Engineer: How does this 67-residue minibinder sit on its target, an integrase catalytic domain-containing protein from Bacillota?

Target: MTIKLNREHEFHVNSKRIYRLMSILNLKSVCRKKKKNYKKTTPQVTAENTLNRNFNSDKFEEKWLTDVTEMKYGIGGKAYLSDILDLADKSIVSFVIGHSNNNTLVFKTLDIAHEQHPDAKPLFHSGRGFQYTSKNFKKKLDDADMTQSMSRVSRCIDNGPMEAFWGMLKSEMYYLRKFNSYIELESVITDYINYYNNQRYQKRLKCMTPLEYREYLKSVA

Starting binder: NLVAALFRQAESLAARLLRMEREMDRREDEDDDDARRLERRYRRELREFHRVSFEYFREGRRELAAQ

The predicted pose of the binder on its target:
Amino acid sequence: MTIKLNREHEFHVNSKRIYRLMSILNLKSVCRKKKKNYKKTTPQVTAENTLNRNFNSDKFEEKWLTDVTEMKYGIGGKAYLSDILDLADKSIVSFVIGHSNNNTLVFKTLDIAHEQHPDAKPLFHSGRGFQYTSKNFKKKLDDADMTQSMSRVSRCIDNGPMEAFWGMLKSEMYYLRKFNSYIELESVITDYINYYNNQRYQKRLKCMTPLEYREYLKSVA
Amino acid sequence: NLVAALFRQAESLAARLLRMEREMDRREDEDDDDARRLERRYRRELREFHRVSFEYFREGRRELAAQ
């Protein structure tokens, strides 16, 4: 008992230290992005600023993004991750992992999000993938009182916050590991999303985790 | 014990990252191969810090759940 409690306290104390280090590093990394030797290929700064405003809602459950990404395991194995991201707090609202990039994957992701947040009536934003244009998906959104929105052709930057999440997930979990089985990959994806929501501080969220930032938004609303 | 090792690794990475940040501040207007190499090393080690932090939290949560 006493040894068990000491380990739990040590983990809690050390976790606060990691949080503090994350905060310090995130602050300083933001300060470094502006140099003359950085290429002048300004990545549509004006459009991105407008898009960032459109995708930086201050109210949680106002706008949700969804997407699917592919990851590999073993020899030739493929897994598909579907998720929903809240634009205000940048949290992952729900996710489903499966063997096929099909309607079921996407429909279940929406069903879980709606079950967990039955009063949420967001603008629901996706690309133009076959799953999102189906009549059955539209009906699910309508039944949940959500408004459907889709990217325009050649507007890949409309999904910028989701691309940032894919970047973090892949660089922090996926690219530096080998996964021998679907079950192993699924387990680590699940653990990463929990870490991202609950332990990973982000400067853009006032150095809070996504779920801490959601509670902050509730307190100031 | 693995969780403690991951914690020490994350602290070590953060210390190196902070030293590199101070060096990059001293080199603010420089644009040579050394400055570019320092920036690339910083980015690589920052990714490693985030990866080790993930592993730290993952293993810590797994250890507590097993108890």
């Amino acid at each position: 008992m006493t040894i068990k409690l000491n380990r739990e306290h040590e983990f809690h104390v050390n976790s606060k230290r990691i949080y503090r280090l994350m905060s310090i590093l995130n602050l300083k990394s933001v300060c470094r992005k502006k140099k003359k030797n950085y290429k002048k290929t300004t990545p549509q700064v004006t459009a991105e600023n407008t898009l960032n405003r459109n995708f930086n809602s201050d109210k949680f459950e106002e706008k949700w993004l969804t997407d699917v990404t592919e990851m590999k395991y073993g020899i030739g194995g493929k897994a598909y991750l579907s998720d929903i991201l809240d634009l205000a707090d940048k949290s992952i609202v729900s996710f489903v992992i499966g063997h096929s990039n099909n309607n079921t994957l996407v429909f279940k992701t929406l069903d879980i999000a709606h079950e967990q947040h039955p009063d949420a009536k967001p603008l629901f934003h996706s690309g133009r993938g076959f799953q999102y244009t189906s009549k059955n998906f539209k009906k699910k959104l309508d039944d949940a009182d959500m408004t459907q929105s889709m990217s325009r052709v050649s507007r890949c930057i409309d999904n910028g916050p989701m691309e940032a999440f894919w970047g973090m997930l892949k660089s922090e979990m996926y690219y530096l590991r080998k996964f021998n089985s679907y079950i192993e990959l699924e387990s680590v994806i699940t653990d990463y999303i929990n870490y991202y929501n609950n332990q990973r501080y982000q400067k853009r969220l006032k150095c809070m985790t996504p779920l801490e930032y959601r509670e902050y938004l509730k307190s100031v609303a | 014990n693995l969780v403690a090792a991951l914690f020490r690794q994350a602290e070590s990475l953060a210390a190196r990252l902070l030293r590199m940040e101070r060096e990059m501040d001293r080199r603010e207007d420089e644009d040579d191969d050394d400055a570019r190499r320092l920036e690339r090393r910083y980015r690589r080690e920052l990714r490693e810090f985030h990866r080790v932090s993930f592993e730290y939290f993952r293993e810590g949560r797994r250890e507590l759940a097993a108890q």

Analyst: It uses two helices. The first lies along target Arg17, Leu21, Leu25 and Lys28. The second sets Phe54 against target Val188, Tyr192 and Tyr195, and Phe57 against target Ile18 and Tyr19. All structures and binding outcomes here are predicted rather than measured. Each mutant is compared with the template, the best design so far.

Engineer: What does p.Phe7Ala + p.Phe54Leu do to the binder?

Analyst: It is far less likely to bind, by the model, and has no reliable placement. Phe7 on the first helix covers target Asn14, Arg17 and Ile18, while Phe54 fills a largely hydrophobic patch. Shrinking both probably sacrifices too much packing.

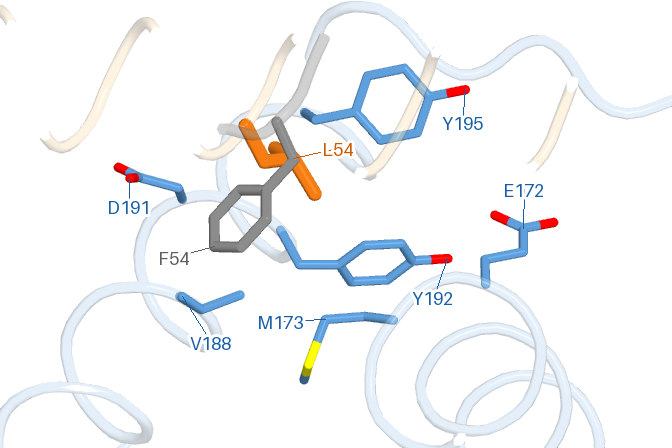
The p.Phe54Leu site by target Val188, Tyr192 and Tyr195, with the old side chain gray, the new one orange and target residues blue. These views use one predicted model apiece and draw its polar contacts as dashes; the text counts only contacts that most of the models share.

Engineer: And p.Glu55Gly + p.Phe57Met?

Analyst: The predicted chance of binding falls. Glycine gives up a salt bridge to target Arg177 and may loosen the second helix. Methionine keeps most of the ring's contacts but misses target Gln199. Either could be responsible.

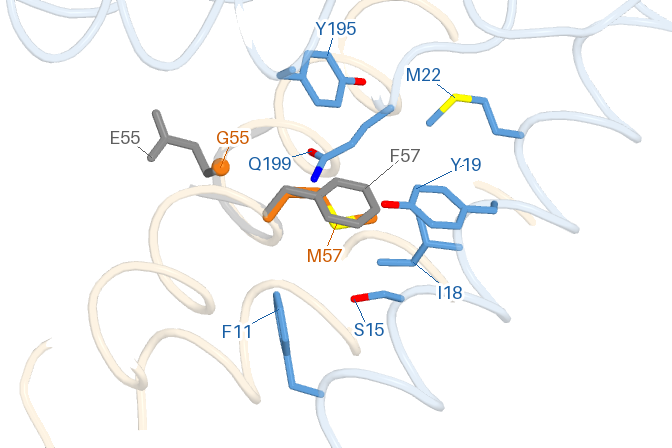
The p.Phe57Met replacement, from p.Glu55Gly + p.Phe57Met, near target Ile18, Tyr19 and Tyr195.

Engineer: What about p.Phe7Met + p.Phe49Ile?

Analyst: The model sees little change, so the template stays. Met7 touches the same target residues as Phe7, and Ile49 on the second helix still meets target Met22 and Leu25. Neither site seems to require a ring.

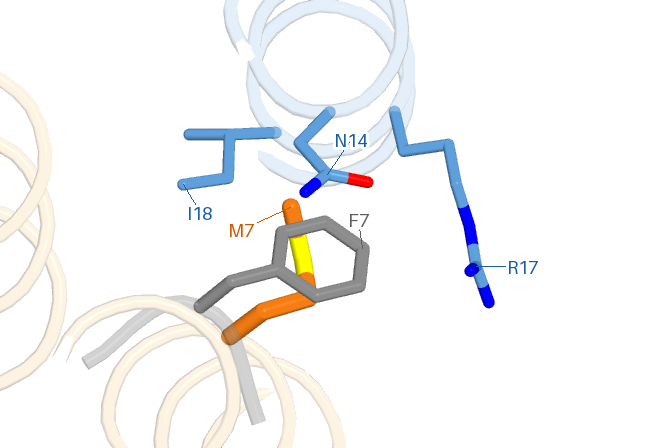
The p.Phe7Met replacement beside target Asn14, Arg17 and Ile18.

Engineer: How does p.Met24Phe + p.His50Ser fare?

Analyst: It is less likely to bind, by the model. Phe24, late in the first helix, still rests on target Arg32. On the second, His50 touches target Glu172 and Arg200, whereas serine keeps only Glu172 and may be too small or polar.

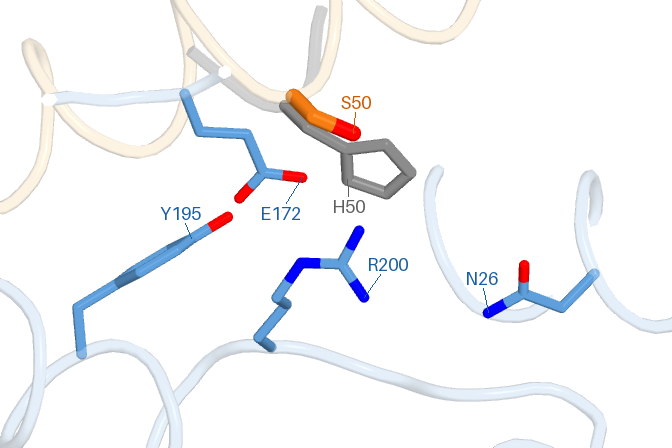
The p.His50Ser replacement near target Glu172 and Arg200.

Engineer: And p.Met24Ser + p.Phe49Tyr?

Analyst: Predicted binding is about level, and the template stands. The binder shifts, with Ser24 hydrogen-bonding to target Arg32 and Tyr49 to the backbone of target Met22. These bonds may offset losses such as position 49's packing on target Leu25.

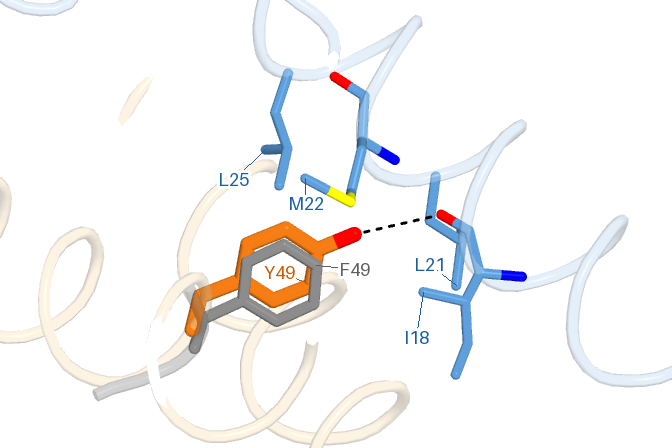
The p.Phe49Tyr replacement by target Met22 and Leu25.

Engineer: What comes of p.His50Ala + p.Phe57Lys?

Analyst: Binding becomes much less likely, and the model finds no dependable arrangement. Alanine removes most of a contacting side chain, while lysine brings charge to where a ring covers target Ile18 and Tyr19, plausibly a costly mismatch.

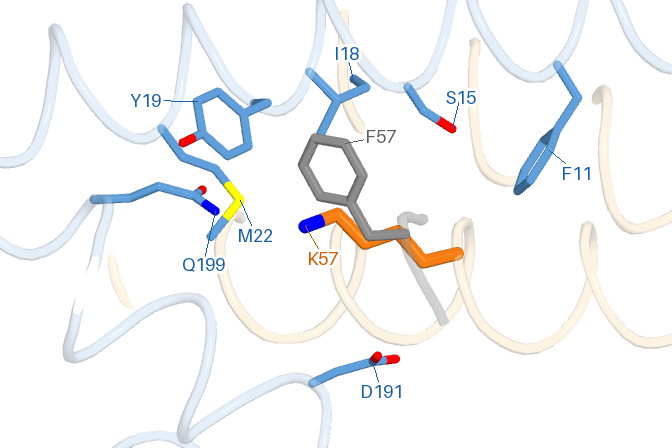
The p.Phe57Lys site among target Ser15, Ile18 and Tyr19.

Engineer: And p.Asp32Gly + p.His50Asn?

Analyst: This mutant is less likely to bind, by the model. Binder loop position 32 makes no lasting contact either way. Asn50, like serine, retains only target Glu172, so a small polar residue may fit poorly, though loop flexibility could also matter.

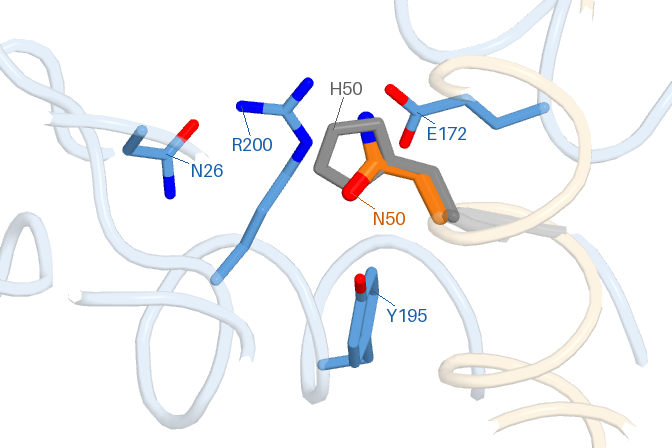
The p.His50Asn replacement near target Glu172 and Arg200.

Engineer: What happens with p.Glu21Gln + p.Gly60Val?

Analyst: It is more likely to bind, by the model, and becomes the template. Gln21 on the first helix stays against target Lys28 and adds a hydrogen bond to the backbone of target Leu25. Val60 on the second rests on target Phe11, which glycine only grazes. Either gain could help.

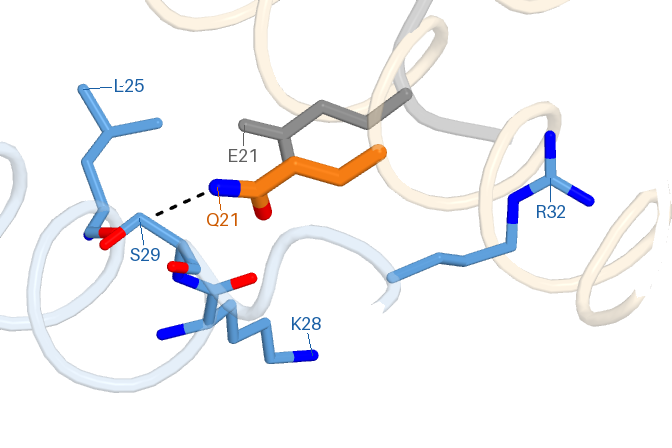
The p.Glu21Gln replacement beside target Leu25 and Lys28.

Engineer: How about p.Arg51Lys + p.Arg61Glu?

Analyst: The predicted likelihood of binding drops sharply. On the second helix, Lys51 keeps target Leu176 but loses target Glu172. Arg61 forms a salt bridge with target Asp191, so glutamate probably turns attraction into repulsion, despite hydrogen-bonding to target Ser187.

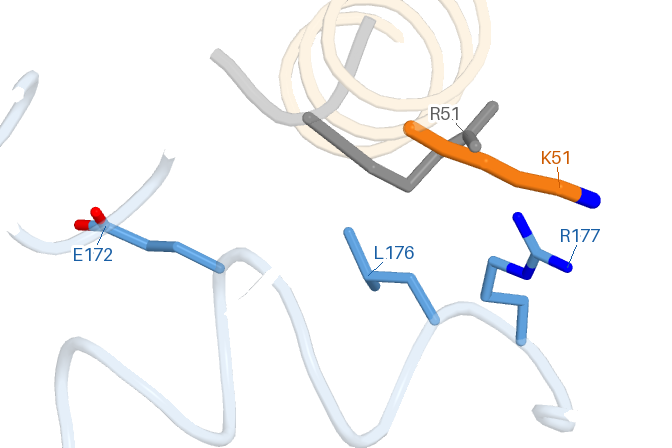
The p.Arg51Lys replacement near target Glu172 and Leu176.

Engineer: And p.Phe54Met + p.Glu55Phe?

Analyst: The model rates binding far less likely and cannot place the binder with confidence. Position 54 again loses its ring, and phenylalanine cannot reproduce Glu55's salt bridge to target Arg177. I suspect the ring matters, but neither replacement appears alone.

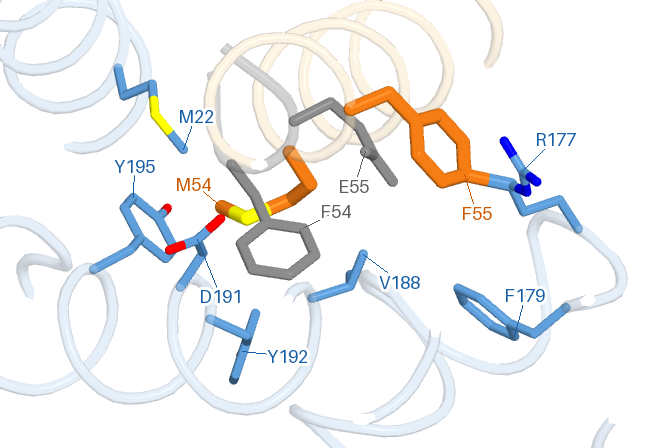
The p.Phe54Met + p.Glu55Phe sites near target Arg177, Tyr192 and Tyr195.

Engineer: What of p.Glu11Trp + p.Arg47Tyr?

Analyst: Its modelled prospects of binding decline. Trp11 on the first helix lies against target Arg17 and Leu21, at the price of a salt bridge to Arg17. Position 47 only brushes target Glu172 either way. The added bulk seems to buy little.

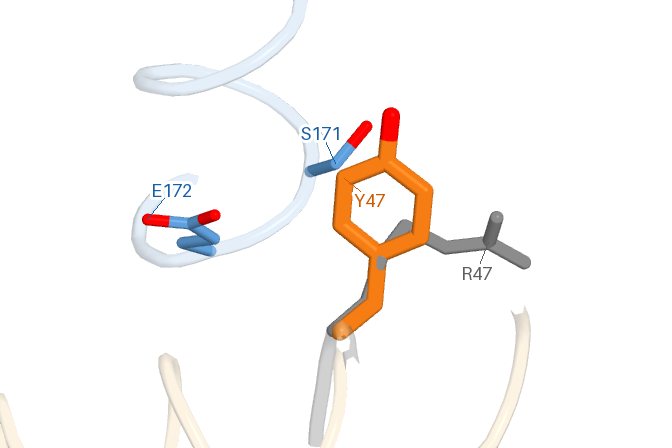
The p.Arg47Tyr replacement near target Ser171 and Glu172.

Engineer: And p.Asp25Leu + p.Arg61Lys?

Analyst: It is about as likely to bind, by the model, and is not kept. Leu25 on the binder's first helix gains contact with target Val30. Lys61 preserves the salt bridge to target Asp191, suggesting either positive side chain serves.

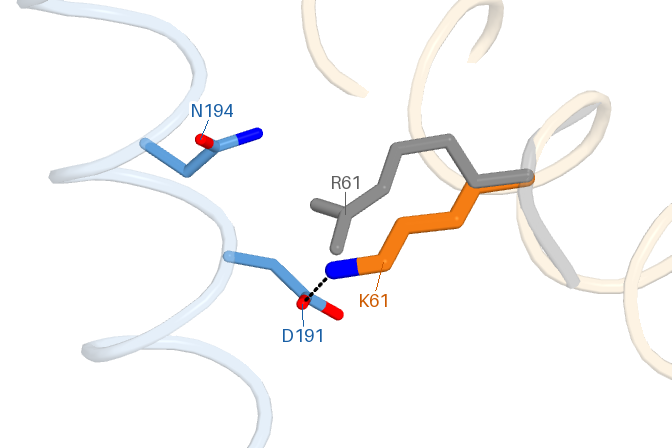
The p.Arg61Lys replacement beside target Asp191.

Engineer: What does p.Met24Leu + p.Phe57Leu give?

Analyst: Binding is more likely, by the model, making this the template. Position 24 goes from grazing target Arg32 to no stable contact. Leu57 trades target Tyr19 for Phe11 while keeping Ile18 and Tyr195. A branched hydrophobic residue may fit well there, although contacts change elsewhere too.

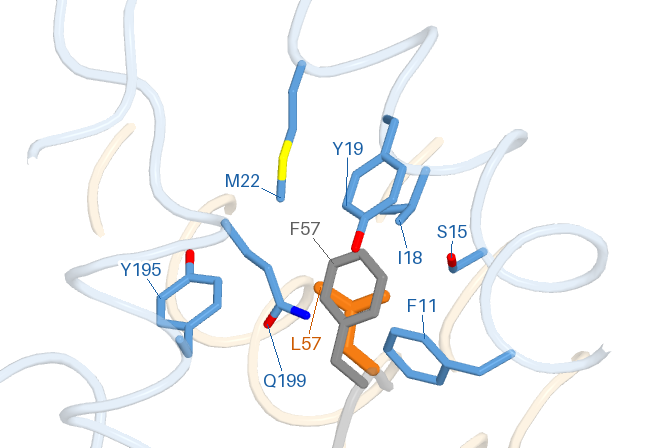
The p.Phe57Leu replacement among target Phe11, Ile18 and Tyr195.

Engineer: And p.His50Gln + p.Tyr56Phe?

Analyst: This is much less likely to bind, by the model. In this template His50 hydrogen-bonds to target Tyr195, which Gln50 hardly reaches. Phe56 lacks the hydroxyl for bonding to the backbone of target Asn14. The binder shifts, perhaps because nothing makes up for both losses.

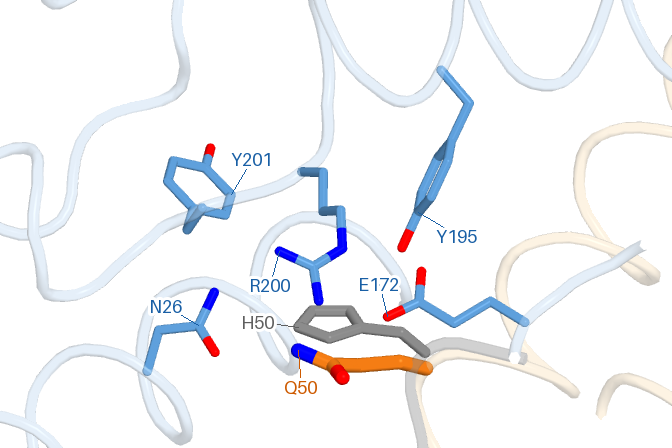
The p.His50Gln replacement near target Glu172, Tyr195 and Arg200.

Engineer: How does p.Ala5Arg + p.Leu18Glu do?

Analyst: The model finds binding less likely. Binder position 5 stays clear of the target. Leu18 on the first helix lies against target Ile24 and Lys28, but glutamate keeps only Ile24, probably a poor neighbor for a charge.

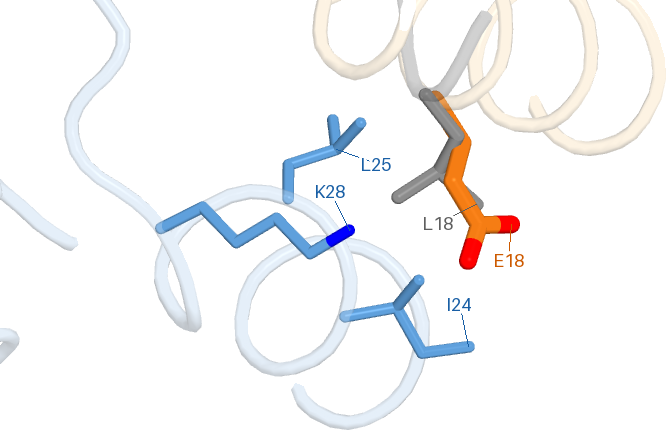
The p.Leu18Glu replacement by target Ile24 and Lys28.

Engineer: And p.Tyr42Trp + p.Ala65Pro?

Analyst: The predicted odds of binding go down. Trp42 gains contact with target Ser29, but Pro65 loses alanine's light touch on target Arg7. Proline may also distort the end of the second helix.

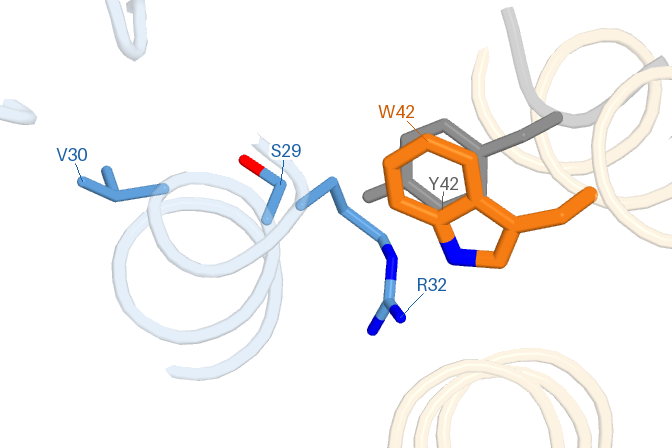
The p.Tyr42Trp replacement near target Ser29.

Engineer: What about p.His50Leu + p.Val60Gly?

Analyst: It is more likely to bind, by the model, and takes over as template. The binder shifts, and Leu50 exchanges histidine's polar contacts for packing on target Met22 and Tyr195. That hydrophobic fit may be what the other replacements at 50 lack. Position 60 reverts to glycine and largely lets go of target Phe11, so valine appears dispensable.

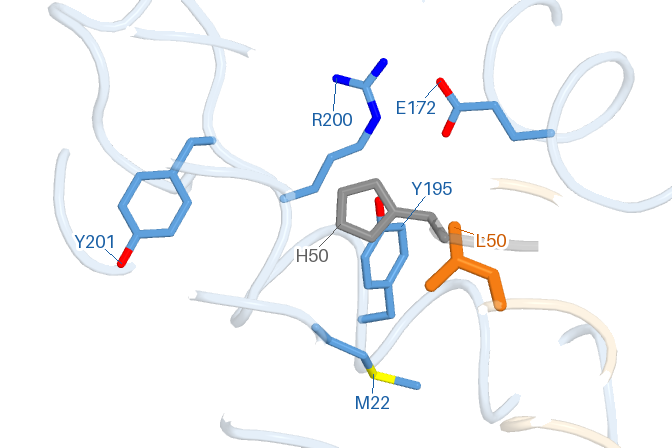
The p.His50Leu replacement near target Met22 and Tyr195.

Engineer: And p.Ala14Ile + p.Arg51Pro?

Analyst: Binding is far less likely, by the model. Ile14 on the first helix still meets target Leu21, and Pro51 rests on target Leu176, which arginine only skims. Those contacts don't explain the drop, but a mid-helix proline or crowding by isoleucine might.

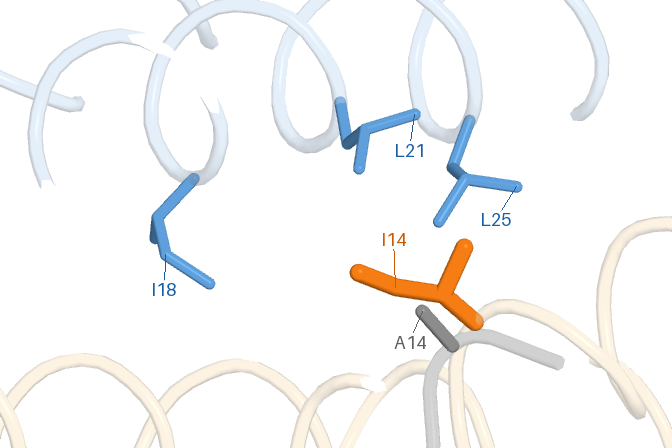
The p.Ala14Ile replacement beside target Leu21.

Engineer: Which design is best overall?

Analyst: The one carrying p.Glu21Gln + p.Met24Leu + p.His50Leu + p.Phe57Leu. By the model, it is far more likely to bind than the start, with a confidently predicted interface.

Final binder: NLVAALFRQAESLAARLLRMQRELDRREDEDDDDARRLERRYRRELREFLRVSFEYLREGRRELAAQ

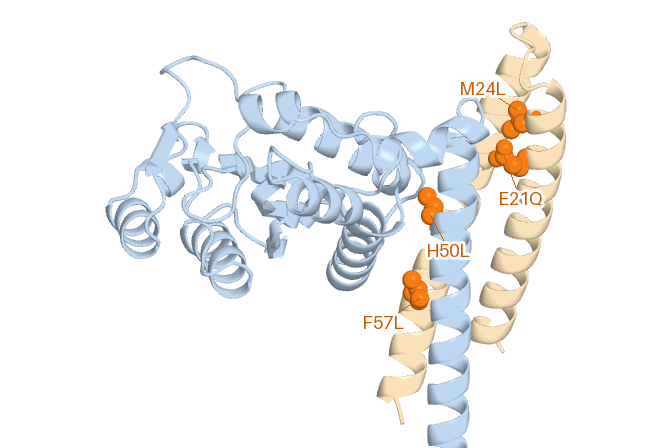
The final complex, with the target pale blue, the binder pale orange and side chains that differ from the start as orange spheres.

Engineer: So what does this target want?

Analyst: The predictions favor a hydrophobic center on the binder's second helix: Phe54 against target Val188, Tyr192 and Tyr195, Leu50 against target Met22 and Tyr195, and Leu57 by target Ser15 and Tyr19. Binder positions 7, 18 and 49 suit sizeable nonpolar residues along the target stretch from Ile18 to Leu25. Around these, the model favors a positive charge at 61 facing target Asp191, Glu11 facing target Arg17, Gln21 by target Lys28, and tyrosine at 56.

It disfavors small or polar replacements at 50, charge at 18 or 57, an acid at 61, loss of the ring at 54, and proline within helices. Since the replacements come in pairs, each single-position preference remains an inference.